Substitutions in a nanobody directed at a Ruminococcus excisionase-family protein

The target was an excisionase-family DNA-binding domain protein from Ruminococcus, possibly a single domain of the full chain. The site comprised helices and adjoining loops bearing both charged and hydrophobic side chains. Structures and outcomes alike were computed, and nothing was measured.

Target sequence: MALTKKSYNKMFKNYPDVVSAKDVAEMVGIGLKKAYRLLRTGEIRAFRCGNTFKAAKIEVIEYIYVRQCAQQKGDDPDKK

Starting nanobody sequence: QVQLVESGGGLVQAGGSLRLSCAASGIIFSLVSMAWYRQDPGKQRALVARIFINGRTVYDDSVKGRFTISRDNAKNTVHLQMNSLKPEDTAVYYCNARDVDDDEDYWGQGTQVTVSS

The two are predicted to dock like this:
Amino acid sequence: MALTKKSYNKMFKNYPDVVSAKDVAEMVGIGLKKAYRLLRTGEIRAFRCGNTFKAAKIEVIEYIYVRQCAQQKGDDPDKK
Amino acid sequence: QVQLVESGGGLVQAGGSLRLSCAASGIIFSLVSMAWYRQDPGKQRALVARIFINGRTVYDDSVKGRFTISRDNAKNTVHLQMNSLKPEDTAVYYCNARDVDDDEDYWGQGTQVTVSS
Repeated sequence: MALTKKSYNKMFKNYPDVVSAKDVAEMVGIGLKKAYRLLRTGEIRAFRCGNTFKAAKIEVIEYIYVRQCAQQKGDDPDKK
Repeated sequence: QVQLVESGGGLVQAGGSLRLSCAASGIIFSLVSMAWYRQDPGKQRALVARIFINGRTVYDDSVKGRFTISRDNAKNTVHLQMNSLKPEDTAVYYCNARDVDDDEDYWGQGTQVTVSS
């Protein structure tokens, strides 16, 4: 069952409004290296804070939501 | 096997317009960010525009206000609307797909855009 953006807001209510790469890794459920890549490449909109990347929590939730919706449509690249 | 097929390039006079299209197959299109790059002779490919999986876009400063990237996830296509073309826009334009899960870049064969003065 797909979660709504409201449900993700409730799930992550204890995270701050501006999150670190470590927070992103926990929220998305991925390794820290992949979280840094998503922030560095802009897949999750980010800004630099000194030598690190930060992102608004809403941008992380948007990424999770869009990926969830894309996976539920059931496209299969193996069919070619 | 990922395939990206560009179309819509050609010769146009300065001030004119072109619409580039790229059709993608062999990927889950909704999980890739799509982009157009350009390559000048003897130089590396440079980003022109990118559209992310959530529809957000970024543009090189030189094309802002003139070019618009868009995607159609139902048709697995990305487009670049190129308006107010200048001779300096002359280049080979490449379609790029970047899978957000595996950090893989895929490239089309390129399409020539030539803008005459």

Residues were numbered sequentially along each chain, without an antibody scheme. Every substitution was in the binder, and each design was compared with its parent, the best design up to that point.

Design 1. Leu31Val shortened a CDR1 residue that lay against target Arg67, Ala70 and Gln71. Predicted binding was looser, and the parent was retained. Valine reached only Arg67, and binder Asp101 lost its backbone hydrogen bond to target Lys34. The shorter side chain probably covered too little of the helix.

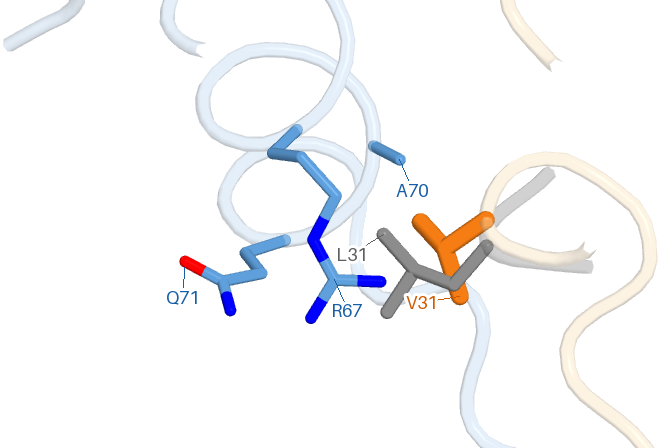
Leu31Val beside target Arg67, Ala70 and Gln71, with the old side chain gray, the new one orange and target residues blue. Each close-up shows one of several predicted models, with close polar atoms joined by dashes; a bond that most other predictions lack is treated as absent in the text.

Design 2. Ser33Met and Arg56Lys were combined. Ser33 had hydrogen-bonded to target Glu43, while Arg56 had bonded to the target Gly42 backbone and rested on Arg45 despite their like charges. The pair was computed to be strongly affinity-reducing and was discarded. No reliable pose emerged. Methionine lacks serine's hydroxyl and lysine offers fewer hydrogen-bond donors than arginine, so either could have been responsible.

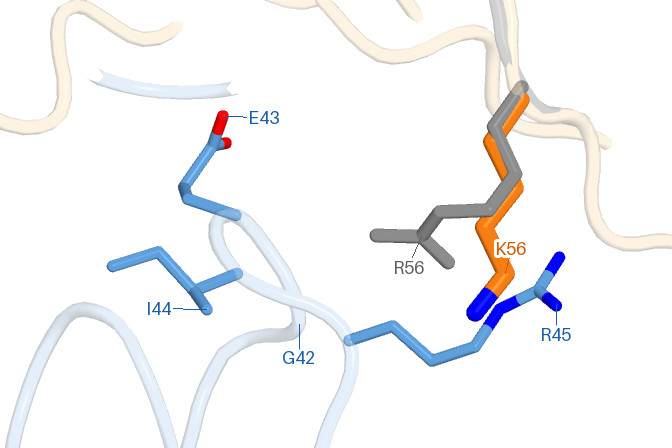
Arg56Lys, overlaid on the parent pose, near target Gly42, Glu43 and Arg45.

Design 3. Leu31Tyr put an aromatic ring in place of the leucine touching target Arg67, Ala70 and Gln71. This binder was a weaker predicted hit and was set aside. Tyrosine contacted target Ala70, Asp76 and Pro77 and hydrogen-bonded to the Gln71 and Asp75 backbones, but left Arg67. Binder Val100 gained target Leu38, whereas the binder's Ser30 and Asp101 lost their packing on target Ala70 and backbone bond to Lys34, respectively. Leucine apparently fitted the helix better than either replacement.

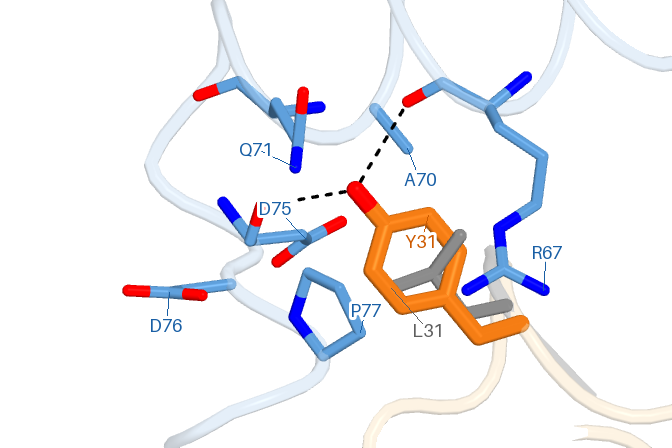
Leu31Tyr with target Arg67, Ala70, Gln71, Asp75, Asp76 and Pro77.

Design 4. Phe52Tyr altered a CDR2 ring lying on target Gly42 and Glu43, and Asp102Arg reversed a CDR3 charge that grazed target Arg37. Affinity was estimated to be higher, and this design became the parent. Tyr52 kept the packing and added a hydrogen bond to the target Thr41 backbone, while Arg102 made no persistent contact. Binder Val100 gained packing on target Arg37 and Leu38, although Asp101 lost its backbone bond to target Lys34. The new hydroxyl plausibly helped, but was not tested alone.

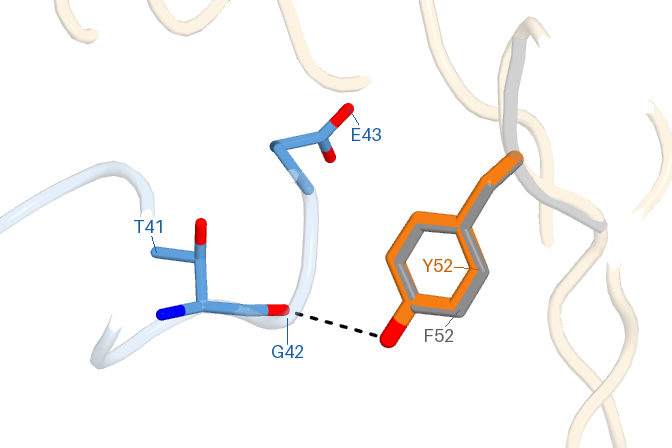
Phe52Tyr with target Thr41, Gly42 and Glu43.

Design 5. Ser30Gln, Leu31Asp and Tyr52Ala replaced a marginal contact with target Ala70, the leucine on the same helix, and the ring on target Thr41 to Glu43. A large affinity loss was predicted, and the parent stood. The complex could not be placed with confidence, perhaps because two nonpolar packing surfaces had gone at once.

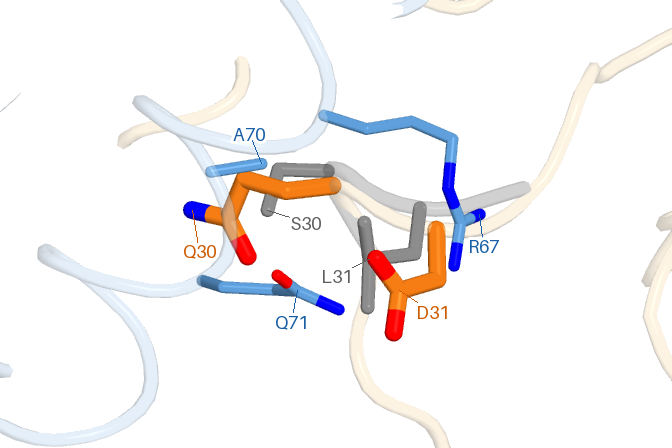
Leu31Asp and Ser30Gln, overlaid on the parent pose, near target Arg67, Ala70 and Gln71.

Design 6. Leu31Gly, Ser33Asn and Ile53Val changed the residues touching, respectively, target Arg67, Ala70 and Gln71; Glu43; and Tyr63, Val66 and Arg67. The modelled consequence was greatly weakened binding, and none was kept. The pose was uncertain. Reduced hydrophobic cover of the helix was one possible cause.

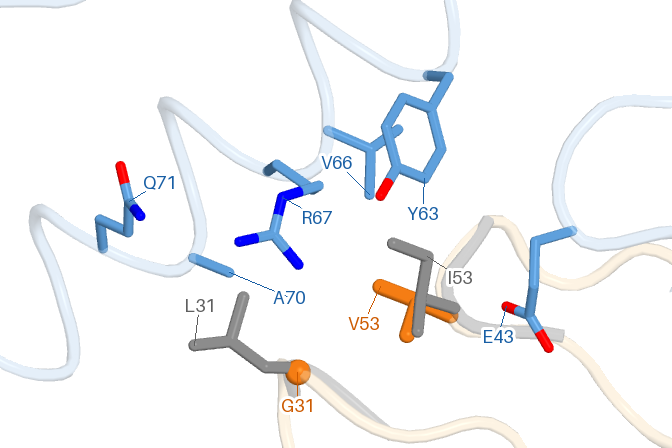
Leu31Gly and Ile53Val, overlaid on the parent pose, near target Tyr63, Val66, Arg67 and Ala70.

Design 7. Thr57Ile, Val100Thr and Asp101Tyr were introduced together. Thr57 had no lasting contact. Val100 had touched target Arg37, Leu38 and Glu43, with a backbone bond to Arg37, and Asp101 had formed a salt bridge with target Arg67. Predicted binding was tighter, and all three were carried forward.

Ile57 stayed off the target. Thr100 retained valine's packing, dropped the backbone bond, and both touched and hydrogen-bonded to target Thr41. Tyr101 lay against target Ile30 and Arg67, and its backbone bonded to Lys34. Binder Asp99 took over the salt bridge to target Arg67, while Asp103 lost packing on target Arg37. CDR3 thus seemed to gain nonpolar contact without giving up the charge pair.

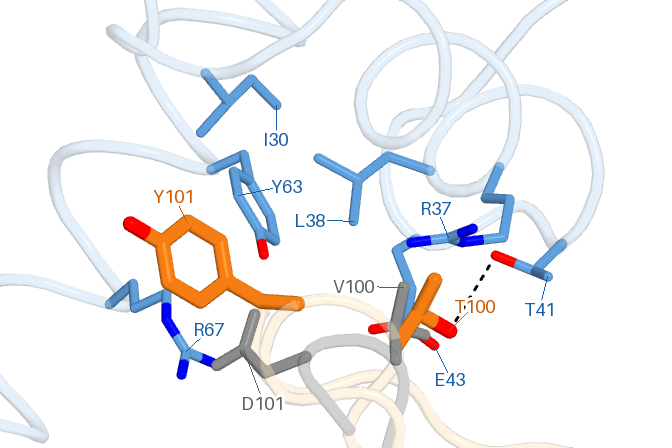
Val100Thr and Asp101Tyr with target Ile30, Arg37, Leu38, Thr41, Glu43 and Arg67.

Design 8. Tyr52Phe, Thr100Val and Tyr101Asp reverted the two residues bonded to target Thr41 and the ring on target Ile30 and Arg67. The combination was computed to be strongly affinity-reducing and was dropped. Both Thr41 bonds, the Ile30 contact and the Lys34 backbone bond disappeared, and Asp101 displaced binder Asp99 as partner to target Arg67. Because binder Ile57 and Arg102 remained, the earlier gains probably depended on the reverted group.

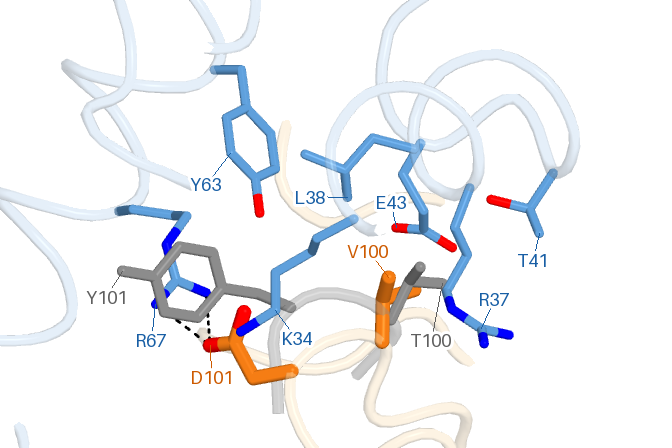
Thr100Val and Tyr101Asp with target Lys34, Arg37, Leu38, Thr41, Glu43 and Arg67.

Design 9. Ser33Gly removed the hydroxyl bonded to target Glu43, and Tyr52Val removed the ring on target Thr41 to Glu43. This binder was a much weaker predicted hit and was not adopted. No dependable pose was obtained, possibly because both substitutions withdrew support from the same target loop.

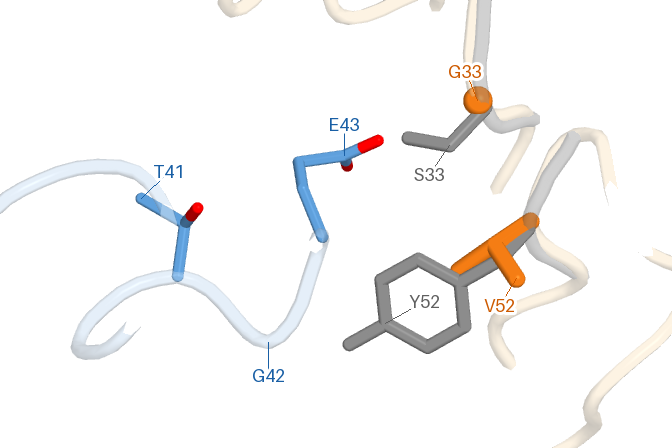
Tyr52Val and Ser33Gly, overlaid on the parent pose, near target Thr41, Gly42 and Glu43.

Design 10. Ser30Gly, Tyr52Asn and Asp99Asn affected a light contact with target Ala70, the ring on the target Gly42 loop, and the salt bridge to target Arg67. Estimated affinity was far below that of the parent, which was kept. The binding mode was unresolved. Asparagine supplies neither a broad ring nor a negative charge, and either deficit may have mattered.

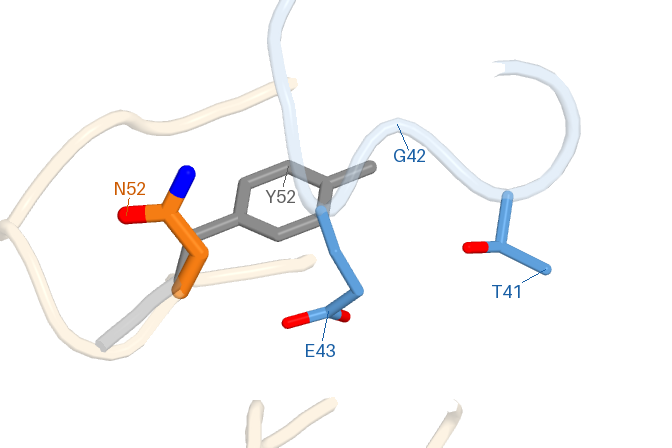
Tyr52Asn, overlaid on the parent pose, near target Thr41, Gly42 and Glu43.

Design 11. Ser33Thr, Asn54Trp and Asp99Tyr enlarged residues that had, respectively, bonded to target Glu43, brushed Glu59, Glu62 and Val66, and paired with Arg67. A large affinity loss was predicted, and the design was discarded. No trustworthy pose was found, so crowding and the missing charge remained untested explanations.

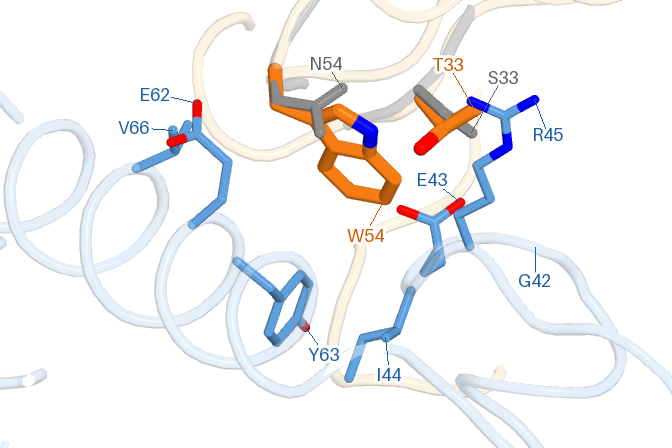
Asn54Trp and Ser33Thr, overlaid on the parent pose, near target Glu43, Glu62, Tyr63 and Val66.

Design 12. Asp103Ser replaced the CDR3 carboxylate that formed a salt bridge with target Arg37. The computed consequence was greatly weakened binding, and aspartate was retained. This single change left the pose uncertain, suggesting that the charge pair anchored CDR3 to the basic helix.

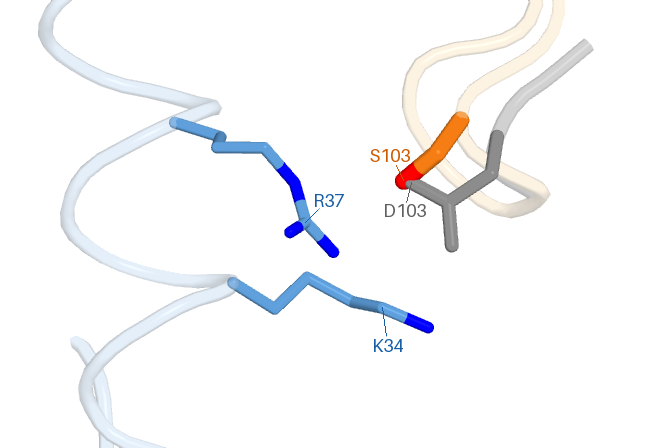
Asp103Ser, overlaid on the parent pose, near target Lys34 and Arg37.

Design 13. Tyr52Arg exchanged the ring that bonded to target Thr41 and covered Gly42 and Glu43 for a flexible cation. Predicted binding was far looser, and tyrosine stayed. No convincing complex formed despite the nearby acidic Glu43. Together with the alanine, valine and asparagine designs, this suggested that the loop preferred a flat aromatic face.

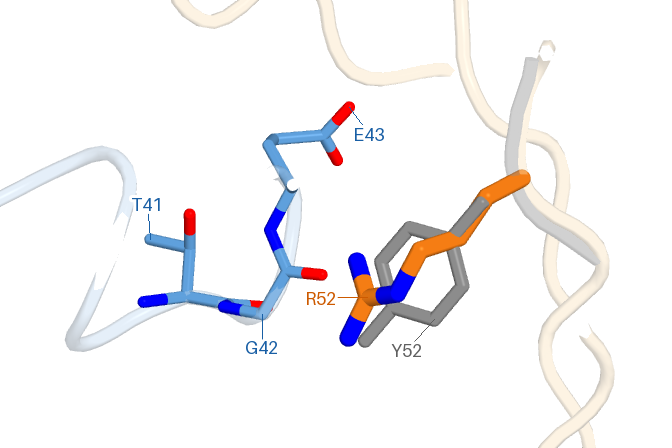
Tyr52Arg, overlaid on the parent pose, near target Thr41, Gly42 and Glu43.

Design 14. Ile28Gly removed a side chain skimming target Gly74 and Asp75, and Tyr101Arg replaced the residue touching target Ile30, Lys34 and Arg67. The pair was modelled as strongly affinity-reducing and was not kept. The pose was unreliable. A cation near Lys34 and Arg67 may have been repelled, though the glycine could also have contributed.

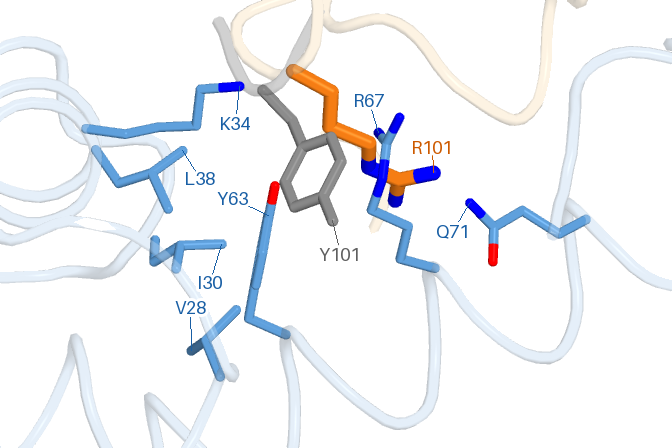
Tyr101Arg, overlaid on the parent pose, near target Val28, Ile30, Lys34 and Arg67.

Design 15. Ile28Phe, Asp99Trp and Arg102Lys changed the faint contact with target Gly74 and Asp75, the salt bridge to target Arg67, and a positive charge near that same arginine. This binder was a much weaker predicted hit, leaving the parent in place. It had no well-defined pose. Loss of the Asp99 charge was a plausible but unisolated cause.

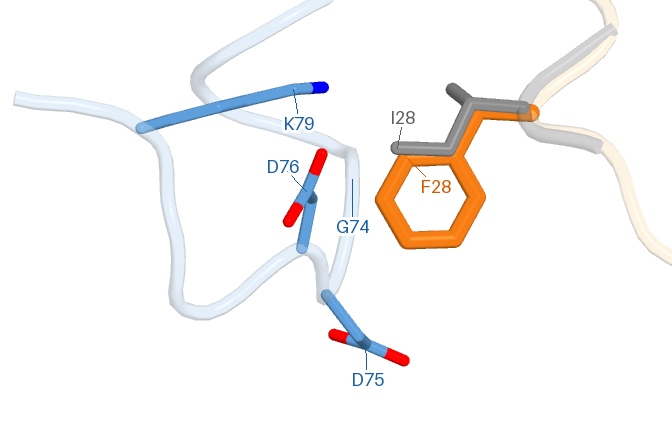
Ile28Phe, overlaid on the parent pose, near target Gly74, Asp75, Asp76 and Lys79.

Design 16. Arg98Asn shortened and neutralized a CDR3 residue that only grazed target Thr41. Affinity was estimated to be higher, and this design became the parent. Asn98 itself merely brushed target Glu43, but binder Thr100 gained backbone and side-chain hydrogen bonds to that glutamate as binder Ser33 lost its own. The benefit appeared indirect, perhaps because the smaller residue let CDR3 settle against Glu43.

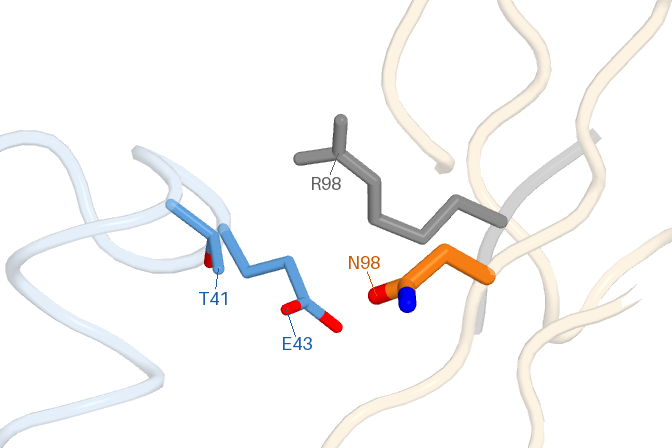
Arg98Asn with target Thr41 and Glu43.

Design 17. Leu31Gly removed the side chain on target Arg67, Ala70 and Gln71, and Asp99Glu lengthened the acid paired with target Arg67 and close to Glu43. A large affinity loss was predicted, and the parent was retained. No credible pose resulted. Since the charge was conserved, lost packing or altered salt-bridge geometry could have been responsible.

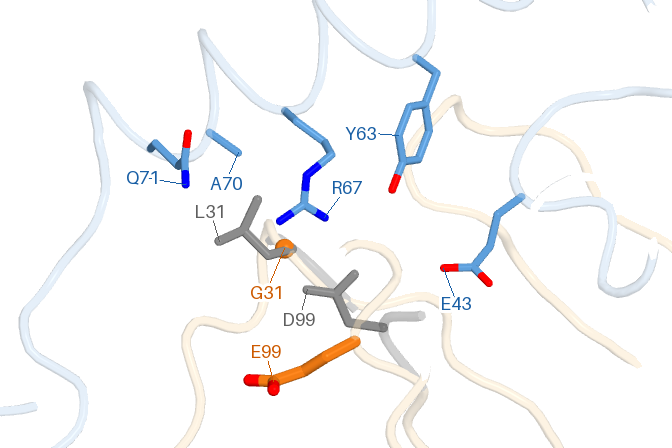
Leu31Gly and Asp99Glu, overlaid on the parent pose, near target Glu43, Arg67, Ala70 and Gln71.

Design 16 was the best overall, with a confidently modelled interface and predicted binding far better than that of the start. It carried Phe52Tyr, Thr57Ile, Arg98Asn, Val100Thr, Asp101Tyr and Asp102Arg.

Final nanobody sequence: QVQLVESGGGLVQAGGSLRLSCAASGIIFSLVSMAWYRQDPGKQRALVARIYINGRIVYDDSVKGRFTISRDNAKNTVHLQMNSLKPEDTAVYYCNANDTYRDEDYWGQGTQVTVSS

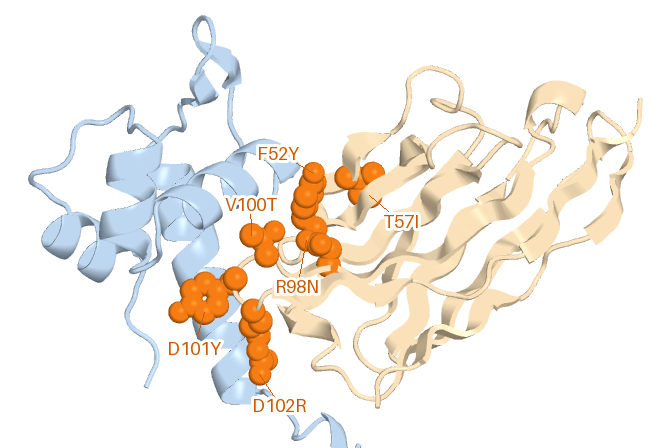
The final complex, with the target pale blue, the binder pale orange and side chains differing from the start as orange spheres.

The predictions favored a binder that gripped three parts of this target. On the helix bearing target Val66 to Gln71, they favored leucine at binder position 31, alongside Ile53 and Asn54 against target Val66. On the target Thr41 to Arg45 loop, they favored an aromatic ring at 52, preferably tyrosine, with Arg56 bonding to the target backbone and Thr100 to target Glu43, aided by asparagine rather than arginine at 98. Around the basic residues, they favored Asp103 facing target Lys34 and Arg37, Asp99 facing target Arg67, and Tyr101 covering target Val28, Ile30 and Arg67.

Single substitutions argued against valine or tyrosine at binder position 31, arginine at 52 and serine at 103. Replacing binder Ser33 or Asp99, or placing a cation at 101, was also disfavored, but only in combination with other changes.